The target is a DUF222 domain-containing protein from Micrococcaceae.

Target sequence: MSALRDEARAPNTAPERLTELAHLEGDRGDIDSDAGWCREYVAANINTPLATLQELAADMNDCMARRNAAKNPMLDKATLWLMIEDRDDLTADAARERLGLAPKPRLNAIARAVHIPVVDPKTGRIIR

Starting nanobody, numbered sequentially along its chain: EVQLVESGGGVVQPGGSLRLSCAASGFTISSNNMYWYRQAAGIERELIASITDSGQTAYVKSVKGRFTISRDNSENTMYLQMNSLRAEDTGLYYCAKIGDGGFPFLHPEPDLIDYWGQGTLVTVSS

The two are predicted to dock like this:
Amino acid sequence: MSALRDEARAPNTAPERLTELAHLEGDRGDIDSDAGWCREYVAANINTPLATLQELAADMNDCMARRNAAKNPMLDKATLWLMIEDRDDLTADAARERLGLAPKPRLNAIARAVHIPVVDPKTGRIIR
Amino acid sequence: EVQLVESGGGVVQPGGSLRLSCAASGFTISSNNMYWYRQAAGIERELIASITDSGQTAYVKSVKGRFTISRDNSENTMYLQMNSLRAEDTGLYYCAKIGDGGFPFLHPEPDLIDYWGQGTLVTVSS
């Protein structure tokens, strides 16, 4: 395990250092690069500054960082509300769970089976 | 109960191929990130390939282009197709899963894994 990955996971790593580790250079999808490892671990770290968590929650190029940020207890409710319709179903589910909402509807399966115009009765959202 | 059972290991010559299987029970493989790790003698297990619930894959450079991770959701089974095998590929191969309450890392260090198979041995020798 690299020292950078150890720092990103450690519960007592300084908040400014966690922000630095979220911005390492490298291809996030490369298992040999610390960049992806550290971003995911920082998203899960309880010491990560709120601004850094909000940045990770908004990263549309990294659904794993968004999922981890949504599960992080330190992420604020206003940001969670922005995530309840995330295009990644599991990100949306994590945010909805934190807000006490039903999981994101999987409307393609419902629409294929029944073909109904859909208002989700659990969330009140008009879906189509 | 979550169980993972690897199979398909064996002895092959350099340049040969093997296909490893990981039969899963107690959960649905298509709803989870799944991982292949390998352990050479005297070193810790290393992540070599991953597949997300959405089917995205990642590999270490040493196996990229030679190994392919895949799954068959109807069989609830994950695979690792290993081509162009080299002596340095020798080791125990494990499939792995993080538990449902854990963070869904794409890049988990081994100590974050909640479930391991027993491992299947691959020996590449002439």

All structures and binding effects described here were predicted by computation, and none was measured.

## Step 1: S50K and F103M

Changing the binder with S50K and F103M gave a much poorer predicted binder than the start, so both changes were dropped. Phe103, in CDR3, had rested against target Ala44, Asn68 and Lys71, while Ser50, in CDR2, had no consistent partner. The variant could not be placed reliably on the target. Either losing the ring or adding a long, charged lysine could have been responsible.

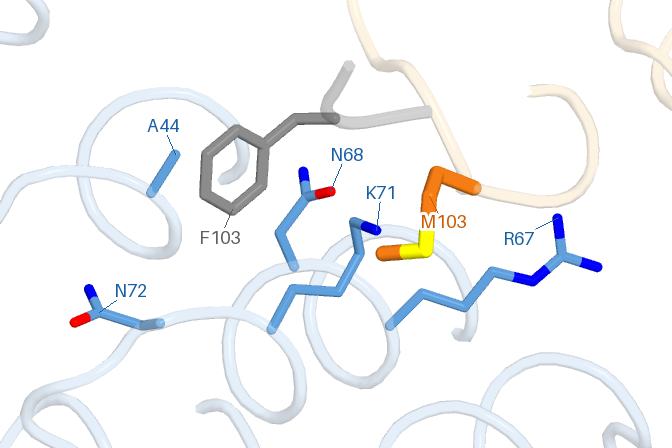
F103M, overlaid on the earlier design's pose, with the old side chain gray, the new one orange, and target Ala44, Arg67, Asn68, Lys71 and Asn72 blue. Only one of the repeated predictions is pictured each time, with dashes for its possible hydrogen bonds; the text follows the consensus of the predictions, so the two can differ.

## Step 2: F105P and H107G

Together, F105P and H107G were predicted to be very harmful and were discarded. In CDR3, Phe105 had lain against target Glu40, Tyr41, Ala44 and Asn68. His107 had touched target Ile31, Gly36 and Trp37 and made hydrogen bonds with Glu40 and Tyr41. No dependable binding mode remained, plausibly because the pair removed both rings and altered the loop's backbone preferences.

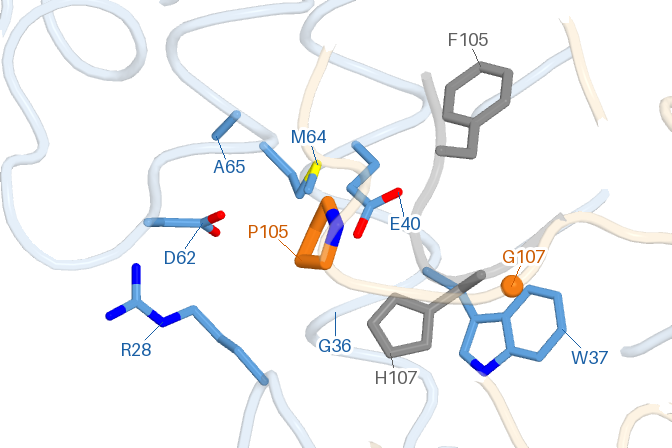
H107G and F105P, overlaid on the earlier design's pose, near target Arg28, Gly36, Trp37, Glu40 and Met64.

## Step 3: F103D

With F103D alone, the design was expected to be a much weaker binder, and the start remained the best design so far. The ring's contacts with target Ala44, Asn68 and Lys71 gave way to an uncertain complex. Aspartate might in principle pair with that lysine, but the patch appeared to need a broad nonpolar surface more than a complementary charge.

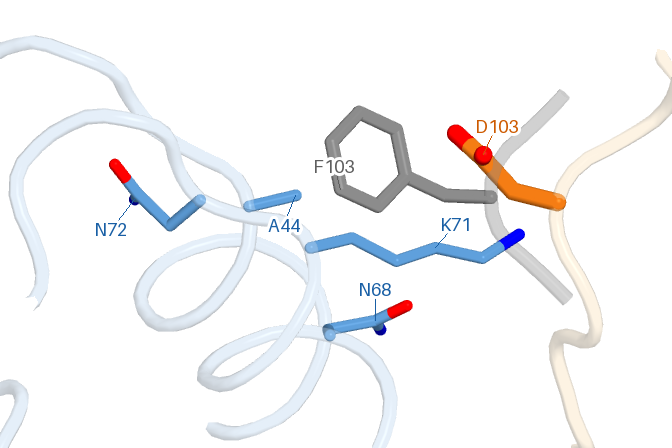
F103D beside target Ala44, Asn68, Lys71 and Asn72.

## Step 4: T52M and L106N

The combination of T52M and L106N was a poorer predicted binder and was set aside. Thr52, in CDR2, had touched target Met64, and Leu106, in CDR3, had hydrogen-bonded through its backbone to target Glu40. Asparagine could offer the same backbone bond, but the variant's position was too uncertain to show whether it did. Extra bulk at 52 and greater polarity at 106 were both possible causes.

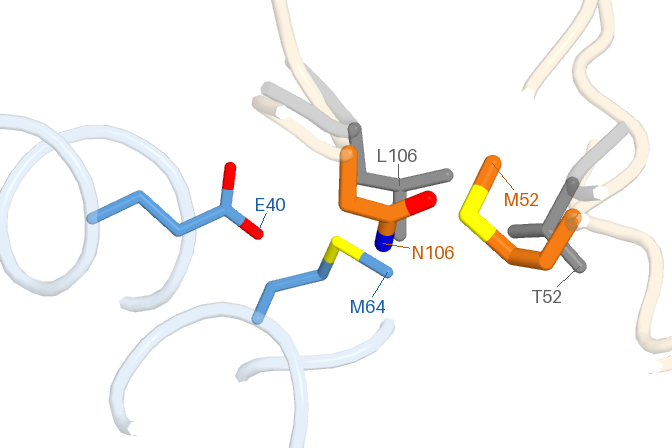
L106N and T52M with target Glu40 and Met64.

## Step 5: S31T

S31T, in the binder's CDR1, was predicted to be helpful, and this variant became the best design so far. Neither the serine nor the threonine, which adds a methyl group, made a lasting contact with the target, so the contacts did not explain the gain.

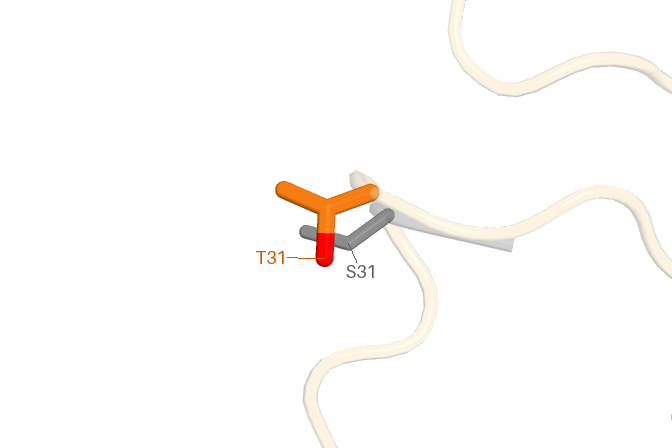
S31T, with no target residue near enough to be drawn.

## Step 6: H107F

Adding H107F produced a better predicted binder, and it was carried forward with S31T. Phe107 kept the histidine's contacts with target Ile31, Gly36 and Trp37 and its backbone hydrogen bond to Tyr41. It gave up the side-chain hydrogen bond to target Glu40 but reached Gly29 and Asp30 in a target loop. This suggested that filling the space between loop and helix with a larger nonpolar ring was worth more than the polar bond.

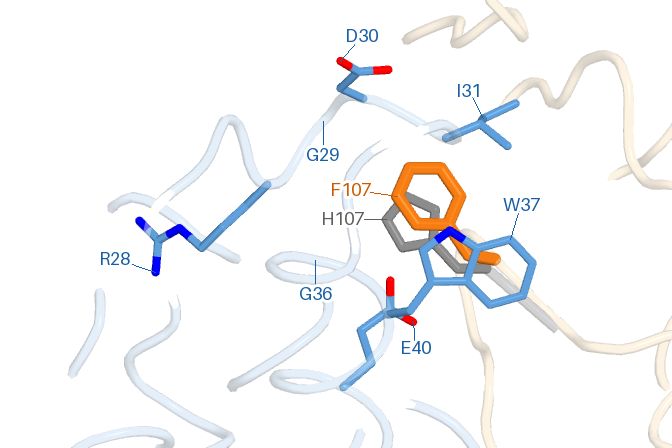
H107F among target Arg28, Gly29, Asp30, Ile31, Gly36, Trp37 and Glu40.

## Step 7: F107L and D111S

F107L with D111S was expected to make a far weaker binder than the best design so far, and neither was kept. The pair removed the ring lying against target Ile31, Gly36 and Trp37, along with the salt bridge from CDR3's Asp111 to target Arg9. The variant had no well-defined placement, and the cost could not be divided between the changes.

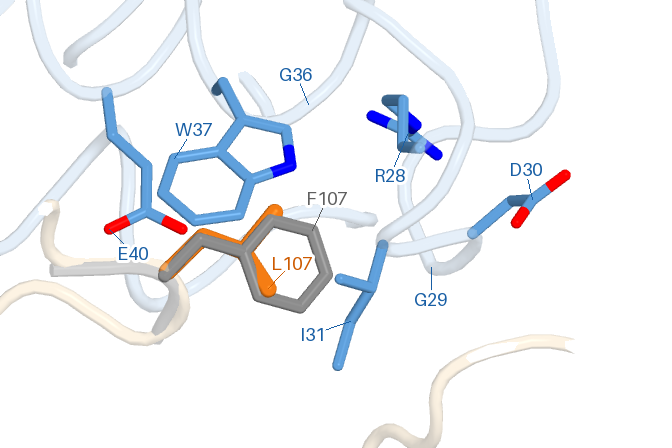
F107L with target Ile31, Gly36, Trp37 and their neighbors.

## Step 8: I29L and L106M

The design carrying I29L and L106M was expected to be a stronger binder and became the best design so far. Binder position 29, in CDR1, had no regular target contact before or after. Met106 preserved the backbone hydrogen bond to target Glu40, while neighboring Phe107 exchanged its contact with target Asp30 for one with Arg28. A small adjustment of CDR3 may have helped, though neither change was tested alone.

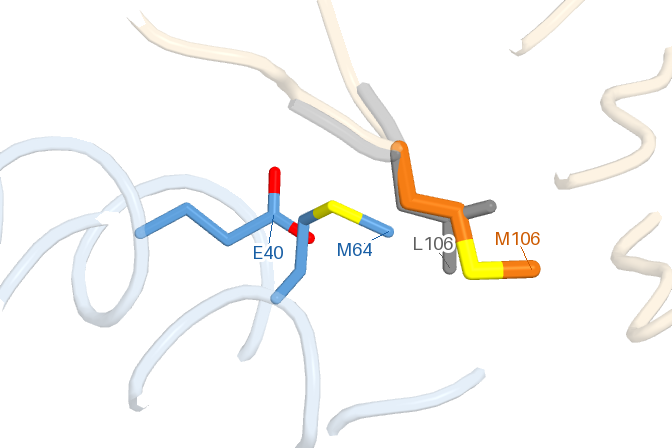
L106M near target Glu40 and Met64.

## Step 9: F107I and L112D

Pairing F107I with L112D was predicted to be strongly harmful, so the pair was dropped. Phe107 had spanned target Arg28, Gly29, Ile31, Gly36 and Trp37, and Leu112, in CDR3, had leaned on target Arg9 and Tyr41. No reliable complex emerged. Branched isoleucine may have been a poor substitute for a flat ring, and aspartate put a charge where a nonpolar side chain had sat.

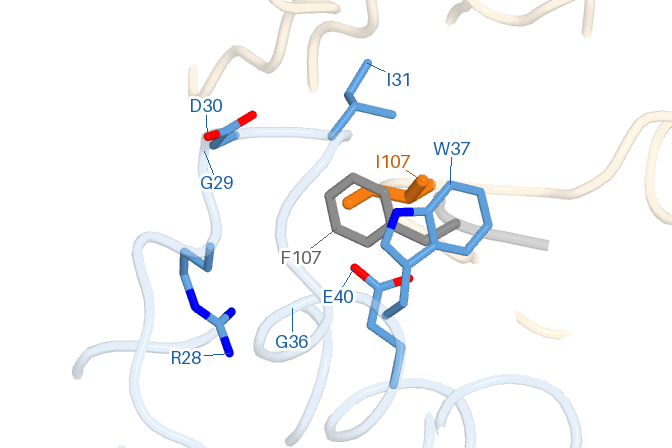
F107I beside target Arg28, Gly29, Asp30, Ile31, Gly36, Trp37 and Glu40.

## Step 10: S50G

S50G made a much poorer predicted binder and was not retained. Ser50 had only grazed target Ile31. Glycine made no persistent contact, and binder Phe107 lost its contact with target Arg28. These small differences hardly explained so large an effect, although glycine's flexibility may have loosened the strand that supports CDR2.

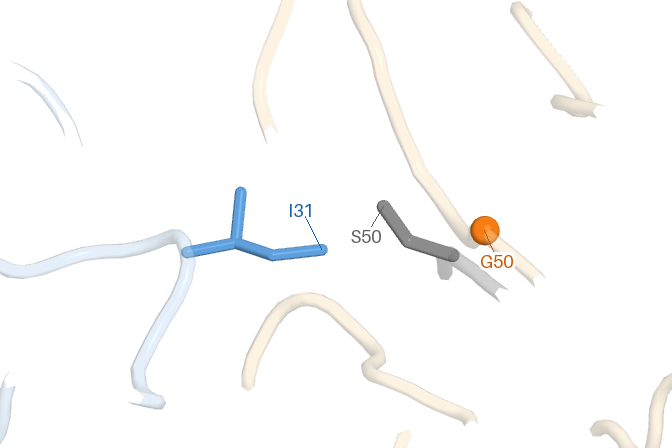
S50G next to target Ile31.

## Step 11: F105N

A far weaker binder was expected from F105N, which left the best design so far unchanged. Phe105 had covered target Glu40, Tyr41, Ala44 and Asn68, all in helices, and with asparagine the binder had no clear position. The smaller, polar side chain probably could not fill that space or repay the cost of shedding its water.

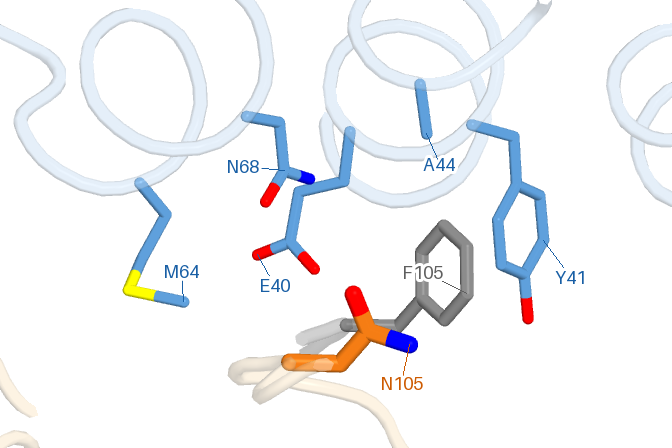
F105N among target Glu40, Tyr41, Ala44, Met64 and Asn68.

## Step 12: F105P and L112V

F105P and L112V were jointly predicted to be very harmful and were also discarded. Proline removed the ring facing target Tyr41 and Ala44, while valine shortened the side chain that had reached target Arg9 and Tyr41. The resulting complex was uncertain. Given step 11, losing Phe105 may have been enough, so little could be concluded about valine.

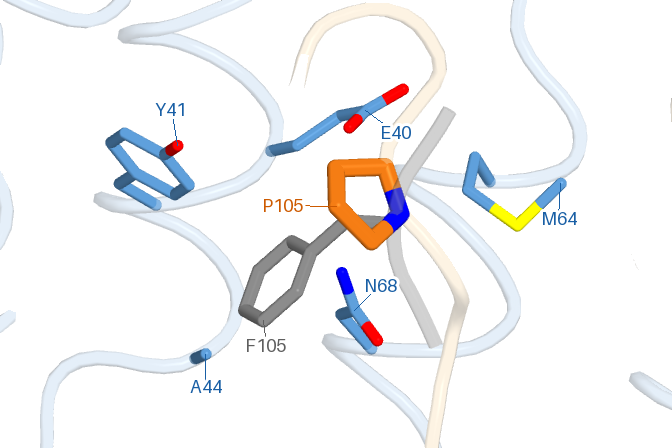
F105P, overlaid on the earlier design's pose, with target Glu40, Tyr41, Ala44, Met64 and Asn68.

## Step 13: F107H and L112E

Combining F107H with L112E yielded a far poorer predicted binder, and neither change was adopted. Both the ring against target Ile31 and Trp37 and the leucine against target Arg9 and Tyr41 were replaced, leaving no trustworthy placement. Histidine had supported a defined interface in the starting design, so glutamate at 112 probably added to the cost of reversing step 6.

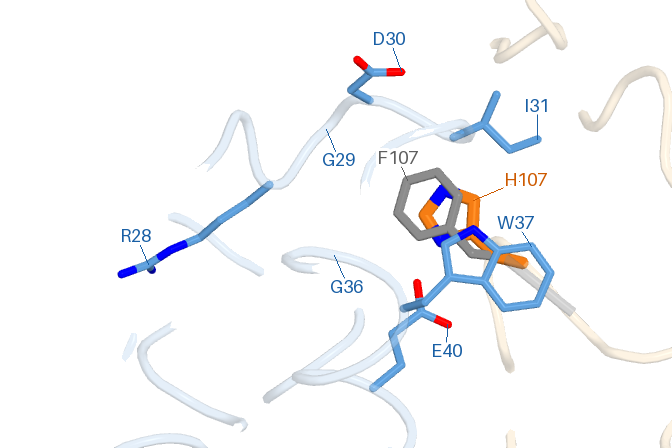
F107H near target Arg28, Gly29, Asp30, Ile31, Gly36, Trp37 and Glu40.

## Step 14: L112D

On its own, L112D was predicted to be severely harmful and was rejected. Leucine's packing against target Arg9 and Tyr41 was not replaced by any dependable arrangement. As at binder position 103, a nearby positive residue did not make aspartate suitable, probably because the site relied on nonpolar contact. This change alone could have accounted for step 9, leaving the effect of isoleucine at 107 unresolved.

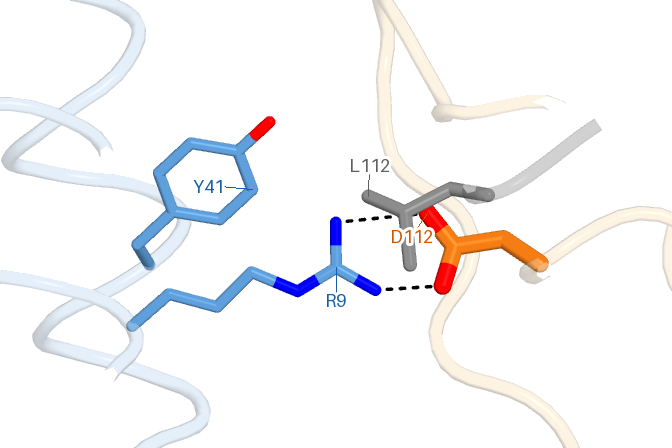
L112D with target Arg9 and Tyr41.

## Step 15: E109Y and L112Q

With E109Y and L112Q, the design was expected to be a weaker binder, and the best design so far stood. In CDR3, Tyr109 lost glutamate's salt bridge to target Arg5 and its contact with Met1. It still touched target Trp37 and Tyr41, reached Arg9, and hydrogen-bonded to Asp6 and the backbone of Arg5 and Asp6. Gln112 stayed against target Arg9 and Tyr41, adding a hydrogen bond to the latter.

Elsewhere, binder Leu47, Pro104 and Phe107 lost contact with target Trp37, Asn68 and Arg28, respectively. The new hydrogen bonds apparently did not make up for the lost charge pair and packing.

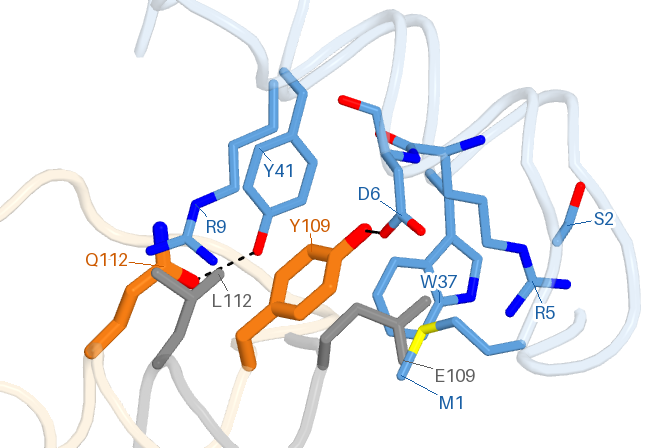
E109Y and L112Q with target Met1, Ser2, Arg5, Asp6, Arg9, Trp37 and Tyr41.

## The final design

The best design overall came from step 8 and carried I29L, S31T, L106M and H107F. It was a far better predicted binder than the start, with a confidently modelled interface.

Final sequence: EVQLVESGGGVVQPGGSLRLSCAASGFTLSTNNMYWYRQAAGIERELIASITDSGQTAYVKSVKGRFTISRDNSENTMYLQMNSLRAEDTGLYYCAKIGDGGFPFMFPEPDLIDYWGQGTLVTVSS

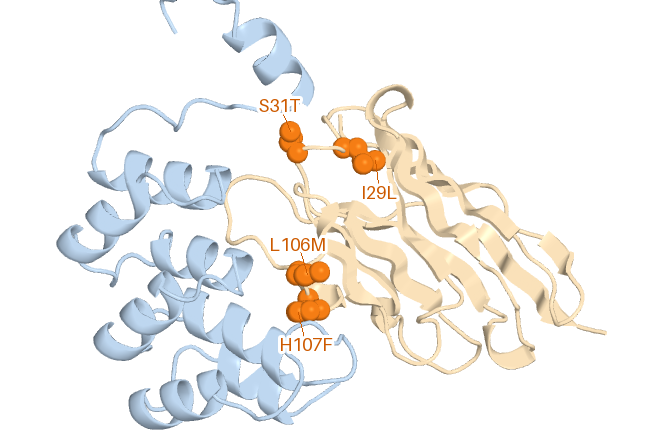
The whole final complex, with the target pale blue, the binder pale orange, and side chains that differ from the start as orange spheres.

## What this target wants from a binder

The predictions favored an interface carried by large nonpolar side chains in CDR3. Phe103 and Phe105 covered the region around target Ala44 and Asn68, Phe107 lay between the Arg28 to Ile31 loop and the helix bearing Trp37, and Leu112 met Arg9 and Tyr41. Position 106 bonded to target Glu40 through its backbone and accommodated leucine or methionine.

Around these, the favored design paired binder Glu109, Asp111 and Asp53 with target Arg5, Arg9 and Arg67, respectively, though no salt bridge was tested in isolation. Framework residues Leu47, Val60 and Lys61, with Ala58 of CDR2, lined the area around target Ile31 and Asp32 and were never varied. The conservative CDR1 changes to Leu29 and Thr31 accompanied predicted gains without steady contacts of their own.

The predictions argued most directly against aspartate at binder positions 103 and 112, asparagine at 105 and glycine at 50. Proline at 105 and smaller residues at 107 also fared badly, but only alongside other changes. Overall, they favored keeping the aromatic rings, Leu112 and Ser50, and avoiding acids at packing positions even when a target lysine or arginine lay close by.